# Stepwise substitutions in an antibody Fv against a plant X8 domain

The target is an X8 domain-containing protein from a flowering plant (Magnoliopsida): MAKAMAALSLLLLLLYLSSGGGSVMANEQKTWCVAKPSSDQATLLANINYACAHVDCQILQKGCPCFSPDSLINHASIAMNLYYQCKGRNHWNCDFRNSGLIVVTDPSYSNCIYA

The starting binder is an antibody Fv: VH: QVELVQSGAEVKKPGESLKISCKGSGYERHYYYVGWVRQAPGKGLEWMGEIFIQTGLIEYSPSFQGQVTISADKSISTAYLQWSSLKASDTAMYYCARRPHYRPYYAYWGQGTLVTVSS VL: DIALTQPASVSGSPGQSITISCTGTSSDFDRYRSVSWYQQHPGKAPKLMIYEVNNRPSGVSNRFSGSKSGNTASLTISGLQAEDEADYYCSSVDFDFMYTVFGGGTKLTVL

Backbone model:
């Protein structure tokens, strides 16, 4: 009868779900996106322009903690990470034409807290 | 306080060369762009391109690539717009404007330089 | 490649609210936050009125507000005054080429 087939199907589904459910939840380590040290100035500027057209980069204003050090590589790393975090930390969101580096250690420094 | 001061109005004939300037003042010597914007008589604003003052890196609008030269002298905080051979169609008001590298809009504008090209 | 379309003119009477539209030709425009508005009086340089869709620079009246819905950004001027008569330009950035784009401009007449 259809009840017996339905009960078996439900039981098989429950067994399937229980056998798959216990091992999946590897916790994601937070990552950040920074500029590769080898990036040239044109690349760093392009990355800042792209990121800051998509996200608010006001943290790079003079007087804000992340303005210092006032170098293009520092500013690009901050901007690229803002974009990376805003997009959900997908690996392709840190590519920046092969100029992005995903790091697993919080790159924050002094009063500058990376998102 | 940021100010942009442009060179004075120009009256030229077709075929002549011209270089106009945009001098910035204030204490800001960090990373900023100076953009050039054309406005033909009775027409709208047209972005021509911009230069990053600290490095001299230039981006041109496709419409103006090869038509003008943008340059800068960072030691005197001055950007330039230059024609090697003016045409009557270059008659327009030319504005310079400034943005920091982290913002995609121009908060500071020069007063404009009127260029008139006529036979 | 993005173009920004504005009505050629709008008009209103003193005290009214008016809205100027700015519509992107690319469907990607609905995801942009880099939208700005400039006011230009005759013979004067453009003045930034709104940046990043809906922010006012210091010194700009709260009668000016910005918004964006879908592929259209809007500038709203409430309590219309004679001195608001000017040309208004929206602006954004083309993500494919990262260059600045201006809309065609809108002439606001106060009747």
């Amino acid at each position: 009868m259809a009840k017996a087939m339905a009960a078996l199907s439900l039981l098989l589904l429950l067994l399937y779900l229980s056998s798959g459910g216990g091992s999946v939840m590897a916790n994601e380590q937070k990552t950040w996106c920074v500029a590769k040290p080898s990036s040239d100035q044109a690349t760093l500027l392009a990355n800042i322009n792209y990121a800051c057209a998509h996200v608010d980069c006001q943290i790079l204003q003079k007087g804000c903690p992340c303005f210092s050090p006032d170098s293009l590589i520092n500013h690009a790393s901050i901007a690229m990470n803002l974009y990376y975090q805003c997009k959900g930390r997908n690996h392709w969101n840190c590519d920046f034409r092969n100029s992005g580096l995903i790091v697993v250690t919080d790159p924050s420094y002094s009063n500058c807290i990376y998102a | 306080q940021v100010e942009l001061v442009q060179s004075g109005a120009e009256v030229k004939k077709p075929g002549e060369s011209l270089k106009i300037s945009c001098k910035g003042s204030g204490y800001e010597r960090h990373y900023y762009y100076v953009g050039w914007v054309r406005q033909a008589p009775g027409k709208g604003l047209e972005w021509m391109g911009e230069i990053f003052i600290q490095t001299g890196l230039i981006e041109y609008s496709p419409s103006f690539q090869g038509q003008v030269t943008i340059s800068a002298d960072k030691s005197i905080s001055t950007a330039y717009l230059q024609w090697s051979s003016l045409k009557a169609s270059d008659t327009a008001m030319y504005y310079c404007a400034r943005r920091p590298h982290y913002r995609p809009y121009y908060a500071y504008w020069g007063q404009g330089t009127l260029v008139t090209v006529s036979s | 490649d993005i173009a920004l379309t504005q009505p050629a003119s709008v008009s209103g009477s003193p005290g009214q609210s008016i809205t100027i539209s700015c519509t992107g030709t690319s469907s990607d425009f609905d995801r942009y936050r880099s939208v700005s508005w400039y006011q230009q009086h005759p013979g004067k340089a453009p003045k930034l009125m709104i940046y990043e869709v809906n922010n006012r620079p210091s010194g700009v009246s709260n009668r000016f507000s910005g918004s964006k819905s879908g592929n259209t950004a809007s500038l709203t001027i409430s309590g219309l005054q004679a001195e608001d008569e000017a040309d208004y330009y929206c602006s954004s950035v083309d993500f494919d080429f990262m260059y600045t784009v201006f809309g065609g401009g809108t002439k606001l007449t106060v009747l």

The site is partly helical, including target Leu45, Ile48, Asn49, Ala53, Leu60, Leu72 and His75. Neighbouring loops add polar and charged residues such as target Gln61, Lys62 and Asp70.

Nothing here is measured: the structures and the effects on binding are all computational predictions. Numbering is sequential along each chain, with no antibody scheme applied. Each mutant is compared with the parent, meaning the best design so far.

## 1. Heavy-chain T55V

Heavy-chain Thr55, in CDR-H2, only grazes target Gln41 and Leu45. Compared with the parent, the binder carrying T55V shows essentially no change in predicted affinity.

Valine replaces the hydroxyl with a methyl group but still only brushes target Gln41, which may be why it adds little. A new hydrogen bond from heavy-chain Arg103 to target Gln61 brings no evident benefit, and the parent stays.

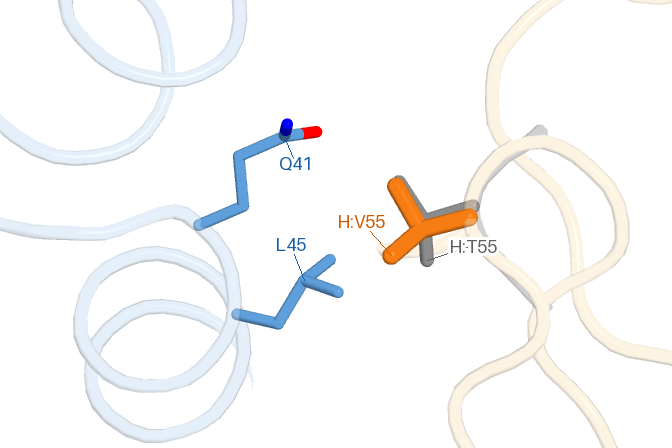
Heavy-chain T55V, with the old side chain in gray, the new one in orange, and target Gln41 and Leu45 in blue. Each close-up shows one of several predicted models, with close polar atoms joined by dashes; the discussion ignores those that don't recur across predictions.

## 2. Heavy-chain Y31W

Heavy-chain Tyr31, in CDR-H1, lies against target Asp70, Ser71, Leu72 and His75 and hydrogen-bonds to the Asp70 backbone. The Y31W variant is predicted to bind the target better, and it becomes the parent.

Tryptophan loses the hydrogen bond but covers the same residues, so its broader ring probably repays the loss through better packing. Elsewhere, heavy-chain Tyr102 gains contact with target Gln58, and heavy-chain Arg29 settles against target Lys62, bringing like charges together.

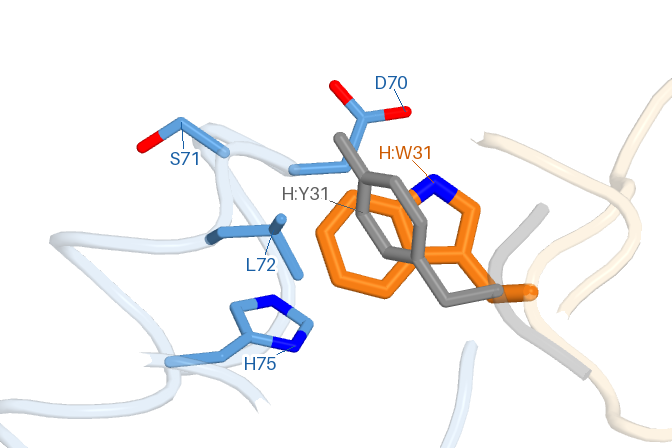
Heavy-chain Y31W with target Asp70, Ser71, Leu72 and His75.

## 3. Heavy-chain H101Y

Heavy-chain His101, in CDR-H3, rests on target Ile48 and His75 and hydrogen-bonds to the latter. Applied to this binder, H101Y is predicted to be highly detrimental to binding, so histidine stays.

Tyrosine keeps the same contacts, while heavy-chain Arg29 leaves target Lys62 and heavy-chain Tyr102 leaves target Gln58. These changes hardly explain so large a drop, though the longer ring may push the surrounding loops out of place.

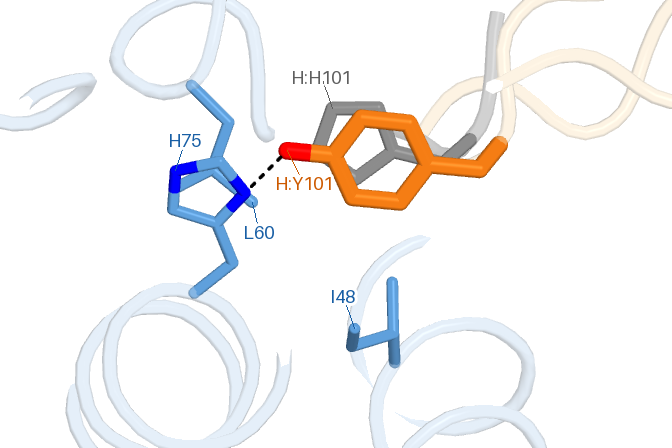
Heavy-chain H101Y with target Ile48, Leu60 and His75.

## 4. Heavy-chain T55V

In the Y31W parent, heavy-chain Thr55 lightly touches target Gln41, Leu45 and Leu72. With T55V added, the binder is now expected to bind more readily, and the parent becomes heavy-chain Y31W+T55V.

This time valine sits firmly against target Gln41. The only sequence difference from the earlier attempt is heavy-chain Trp31, which may seat the binder so that a nonpolar side chain here becomes useful. A substitution's value can depend on its background.

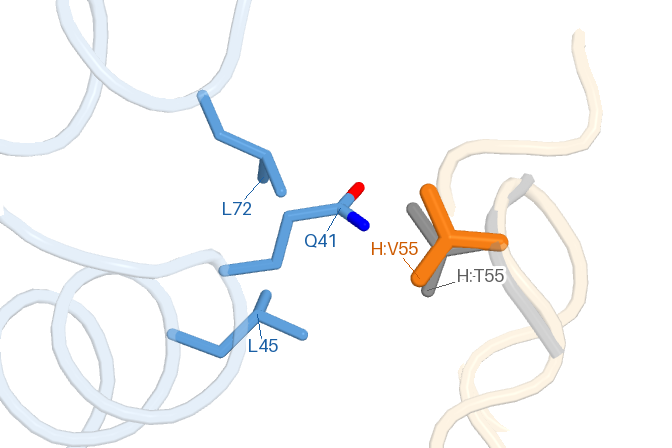
Heavy-chain T55V with target Gln41, Leu45 and Leu72.

## 5. Heavy-chain Y102T

Heavy-chain Tyr102, in CDR-H3, spreads across target Cys57, Gln58, Leu60 and Gln61. Relative to the parent, the Y102T mutant shows a loss of computed affinity and is dropped.

Threonine reaches only target Leu60, and is probably too short to replace the ring's flat surface. Its neighbours suffer too: heavy-chain Arg103 loses its hydrogen bond to target Gln58, and heavy-chain Pro104 comes off target Ala53.

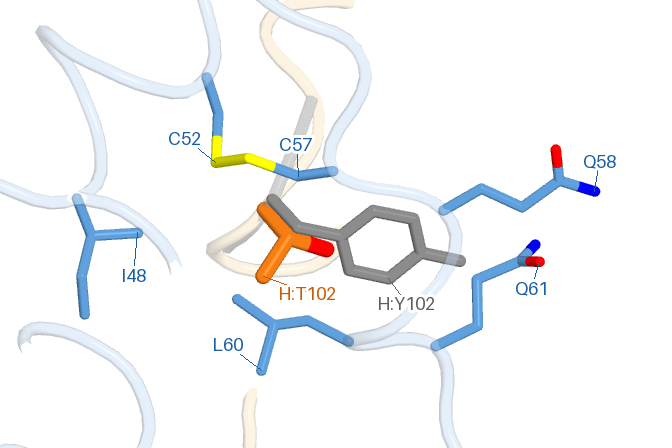
Heavy-chain Y102T with target Cys57, Gln58, Leu60 and Gln61.

## 6. Heavy-chain H101Y

H101Y is now made in the Y31W+T55V parent, where heavy-chain His101 still contacts target Ile48 and hydrogen-bonds to target His75. The variant is predicted to bind far worse and is set aside.

Tyrosine again preserves the local contacts, but heavy-chain Pro104 loses target Ala53, light-chain Phe95 loses target His54, and light-chain Met98 loses target Tyr50. Losses elsewhere in both backgrounds suggest that the extra bulk fits only at the expense of the wider interface.

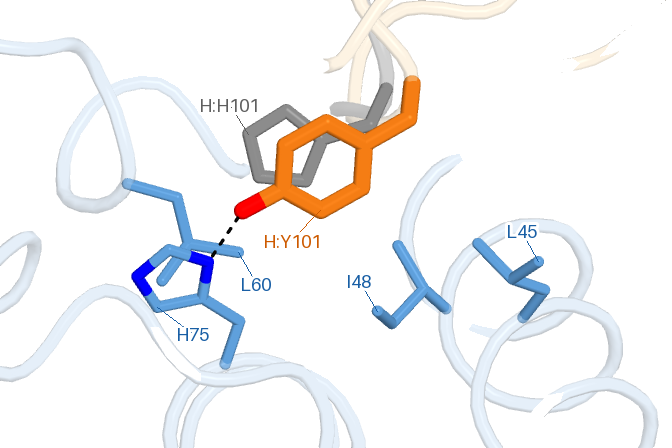
Heavy-chain H101Y with target Leu45, Ile48, Leu60 and His75.

## 7. Heavy-chain R99N

Heavy-chain Arg99, in CDR-H3, forms a hydrogen bond with target Asn49. In this binder, R99N is predicted to be very damaging to binding, and arginine is retained.

Asparagine can form hydrogen bonds too, but apparently lacks the reach and makes no lasting contact. Heavy-chain His101 loses its packing against target Ile48 and its bond to target His75, while heavy-chain Tyr102 leaves target Cys57. New hydrogen bonds elsewhere, to target Asp70 and the target Leu60 backbone, do not compensate.

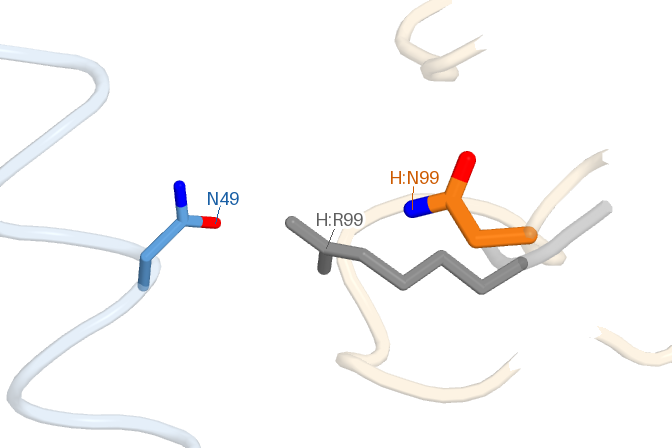
Heavy-chain R99N with target Asn49.

## 8. Heavy-chain Y33D

Heavy-chain Tyr33, in CDR-H1, also hydrogen-bonds to target Asn49. Given Y33D, the binder is expected to bind much less readily, so the parent stands.

Aspartate finds no stable partner on the target, and the binder shifts position. Heavy-chain Trp31 comes away from target Asp70 and Ser71, although some new contacts form elsewhere. Tyrosine likely holds its hydroxyl out at a distance that a short, charged side chain cannot span.

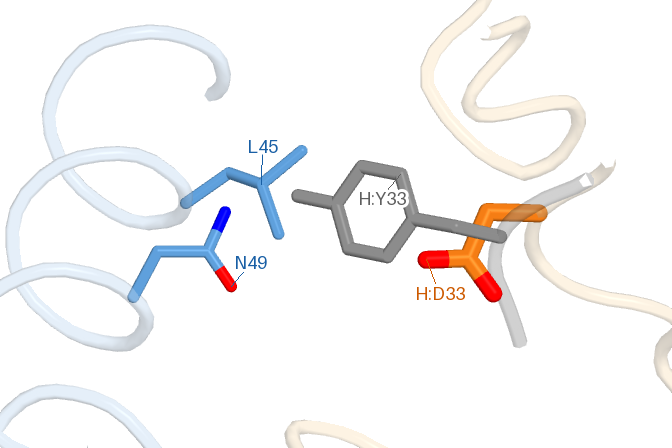
Heavy-chain Y33D with target Leu45 and Asn49.

## 9. Heavy-chain R29D

Heavy-chain Arg29, in CDR-H1, makes a salt bridge with target Asp70 but also presses against the positively charged target Lys62. Compared with the parent, the binder carrying R29D shows a gain in predicted affinity. The parent becomes heavy-chain R29D+Y31W+T55V.

Aspartate stays against target Lys62, and removing the repulsion plausibly outweighs losing the salt bridge. Heavy-chain Glu28 also gains a backbone hydrogen bond to that lysine, and heavy-chain His101 now reaches target Leu60.

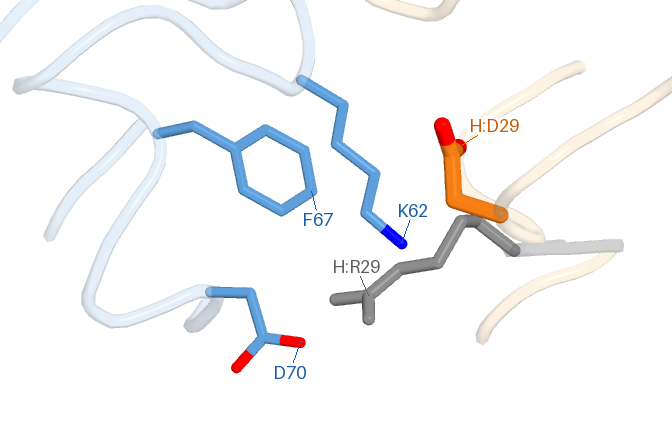
Heavy-chain R29D with target Lys62, Phe67 and Asp70.

## 10. Heavy-chain Y102T

In the new parent, heavy-chain Tyr102 still covers target Cys57, Gln58, Leu60 and Gln61. The Y102T variant is predicted to bind worse and is not kept.

As before, threonine contacts only target Leu60, and the bond between heavy-chain Arg103 and target Gln58 disappears. Heavy-chain His101 also loses target Leu60. The repeat supports the idea that this patch needs a broad side chain.

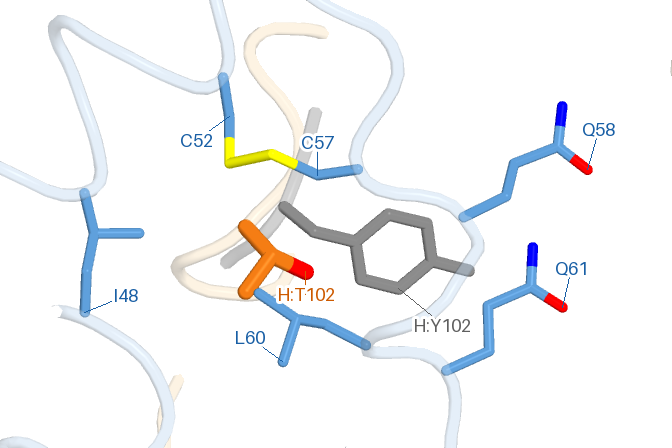
Heavy-chain Y102T with target Ile48, Cys52, Cys57, Gln58, Leu60 and Gln61.

## 11. Light-chain D30N

Light-chain Asp30, in CDR-L1, has no persistent contact with the target. Applied here, D30N is predicted to be neutral for binding, leaving the parent unchanged.

Asparagine removes the charge while keeping roughly the same shape, and it does not engage the target either. The position is probably too peripheral for that charge to matter.

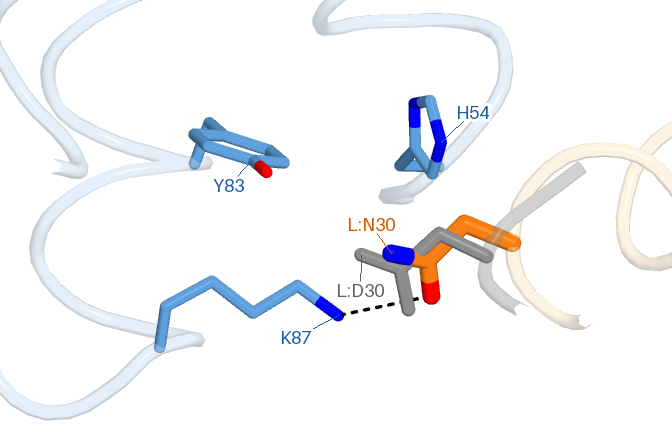
Light-chain D30N with target His54, Tyr83 and Lys87.

## 12. Heavy-chain H30D

Heavy-chain His30, in CDR-H1, touches target Lys62 and Phe67 in the starting design but has no stable contact in the current parent. With H30D in place, the binder is expected to bind as before, so histidine stays.

Aspartate is equally unengaged. The contrast with neighbouring heavy-chain R29D suggests that simply making this loop more negative is not enough, and that placement matters.

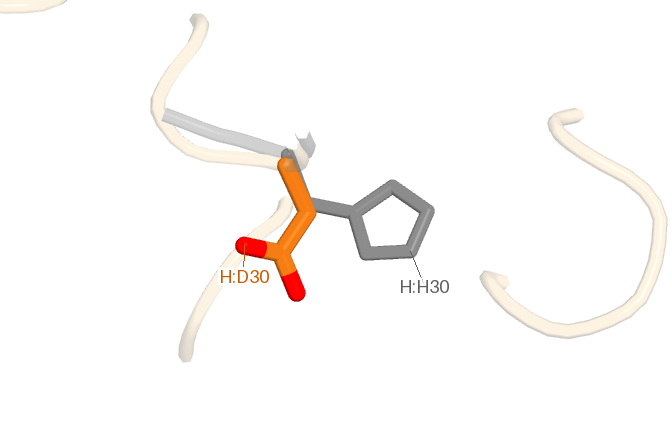
The heavy-chain H30D substitution, with no target residue near enough to be drawn.

## 13. Light-chain R33S

Light-chain Arg33, in CDR-L1, leans on target His54. Against the parent, the R33S mutant shows no real change in computed affinity and is not carried forward.

Serine only skims target Ala53 and His54. Since most of the side chain can go without evident cost, the arginine contact probably contributes little.

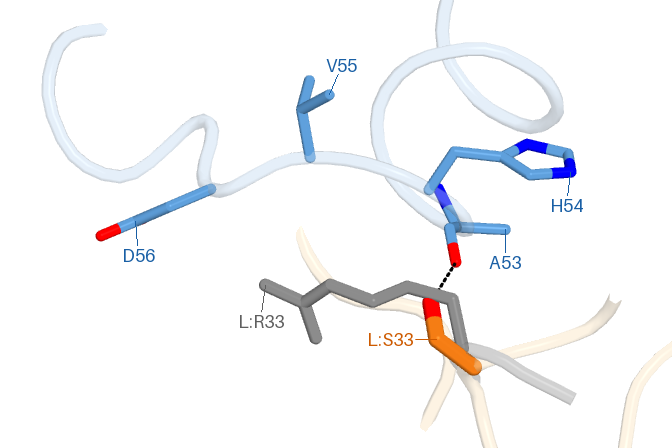
Light-chain R33S with target Ala53, His54, Val55 and Asp56.

## 14. Light-chain R33D

This substitution reverses the charge of light-chain Arg33, which rests against target His54. The R33D variant is predicted to bind about as well as the parent, which stays.

Aspartate makes only glancing contact with target Ala53. Positive, neutral and negative side chains all fare alike, suggesting little charge preference here despite the nearby target Asp56.

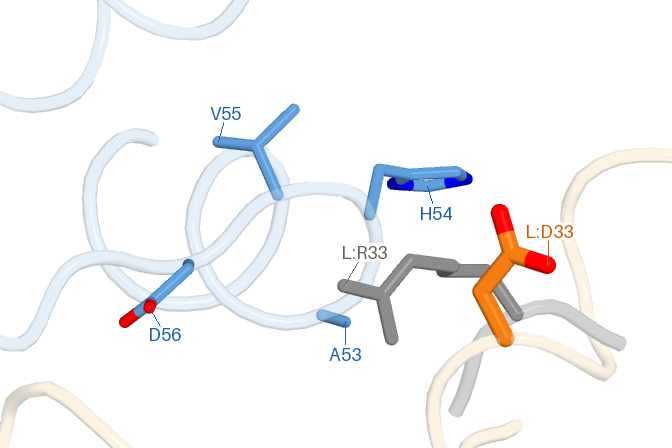
Light-chain R33D with target Ala53, His54, Val55 and Asp56.

## 15. Light-chain S34V

Light-chain Ser34, in CDR-L1, sits against target Ala53. In this binder, S34V is predicted to be neutral for binding and is not adopted.

Valine touches the same alanine and nothing new. That small methyl side chain may offer too little surface to reward a more hydrophobic partner.

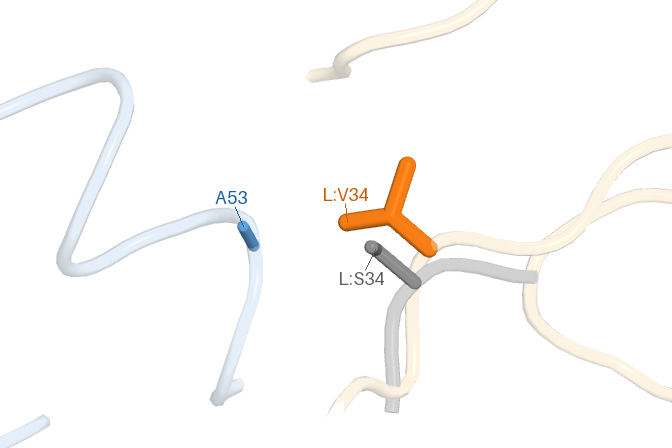
Light-chain S34V with target Ala53.

## The final design and what the target wants

The best design is heavy-chain R29D+Y31W+T55V, predicted to bind far better than the start and with a confidently modelled interface: VH: QVELVQSGAEVKKPGESLKISCKGSGYEDHWYYVGWVRQAPGKGLEWMGEIFIQVGLIEYSPSFQGQVTISADKSISTAYLQWSSLKASDTAMYYCARRPHYRPYYAYWGQGTLVTVSS VL: DIALTQPASVSGSPGQSITISCTGTSSDFDRYRSVSWYQQHPGKAPKLMIYEVNNRPSGVSNRFSGSKSGNTASLTISGLQAEDEADYYCSSVDFDFMYTVFGGGTKLTVL

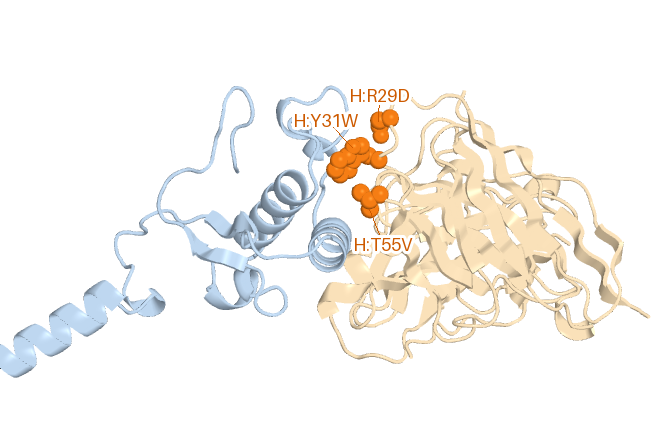
The final complex, with the target in pale blue, the binder in pale orange and side chains that differ from the start as orange spheres.

The predictions favor long hydrogen-bonding side chains directed at target Asn49, supplied by heavy-chain Tyr33 and Arg99, and a compact histidine at heavy-chain position 101 against target Ile48 and His75. They also favor broad aromatic rings: heavy-chain Trp31 over target Phe67, Asp70, Ser71, Leu72 and His75, and heavy-chain Tyr102 over target Cys57, Gln58, Leu60 and Gln61.

Beside target Lys62, aspartate is preferred to arginine at heavy-chain position 29. Heavy-chain Val55 suits target Gln41 once heavy-chain Trp31 is present. Heavy-chain position 30 and light-chain positions 30, 33 and 34 tolerate the substitutions tried without predicted gain.

To preserve predicted affinity, avoid shortening the partners of target Asn49, enlarging heavy-chain His101 to tyrosine, trimming heavy-chain Tyr102, or placing a positive charge against target Lys62.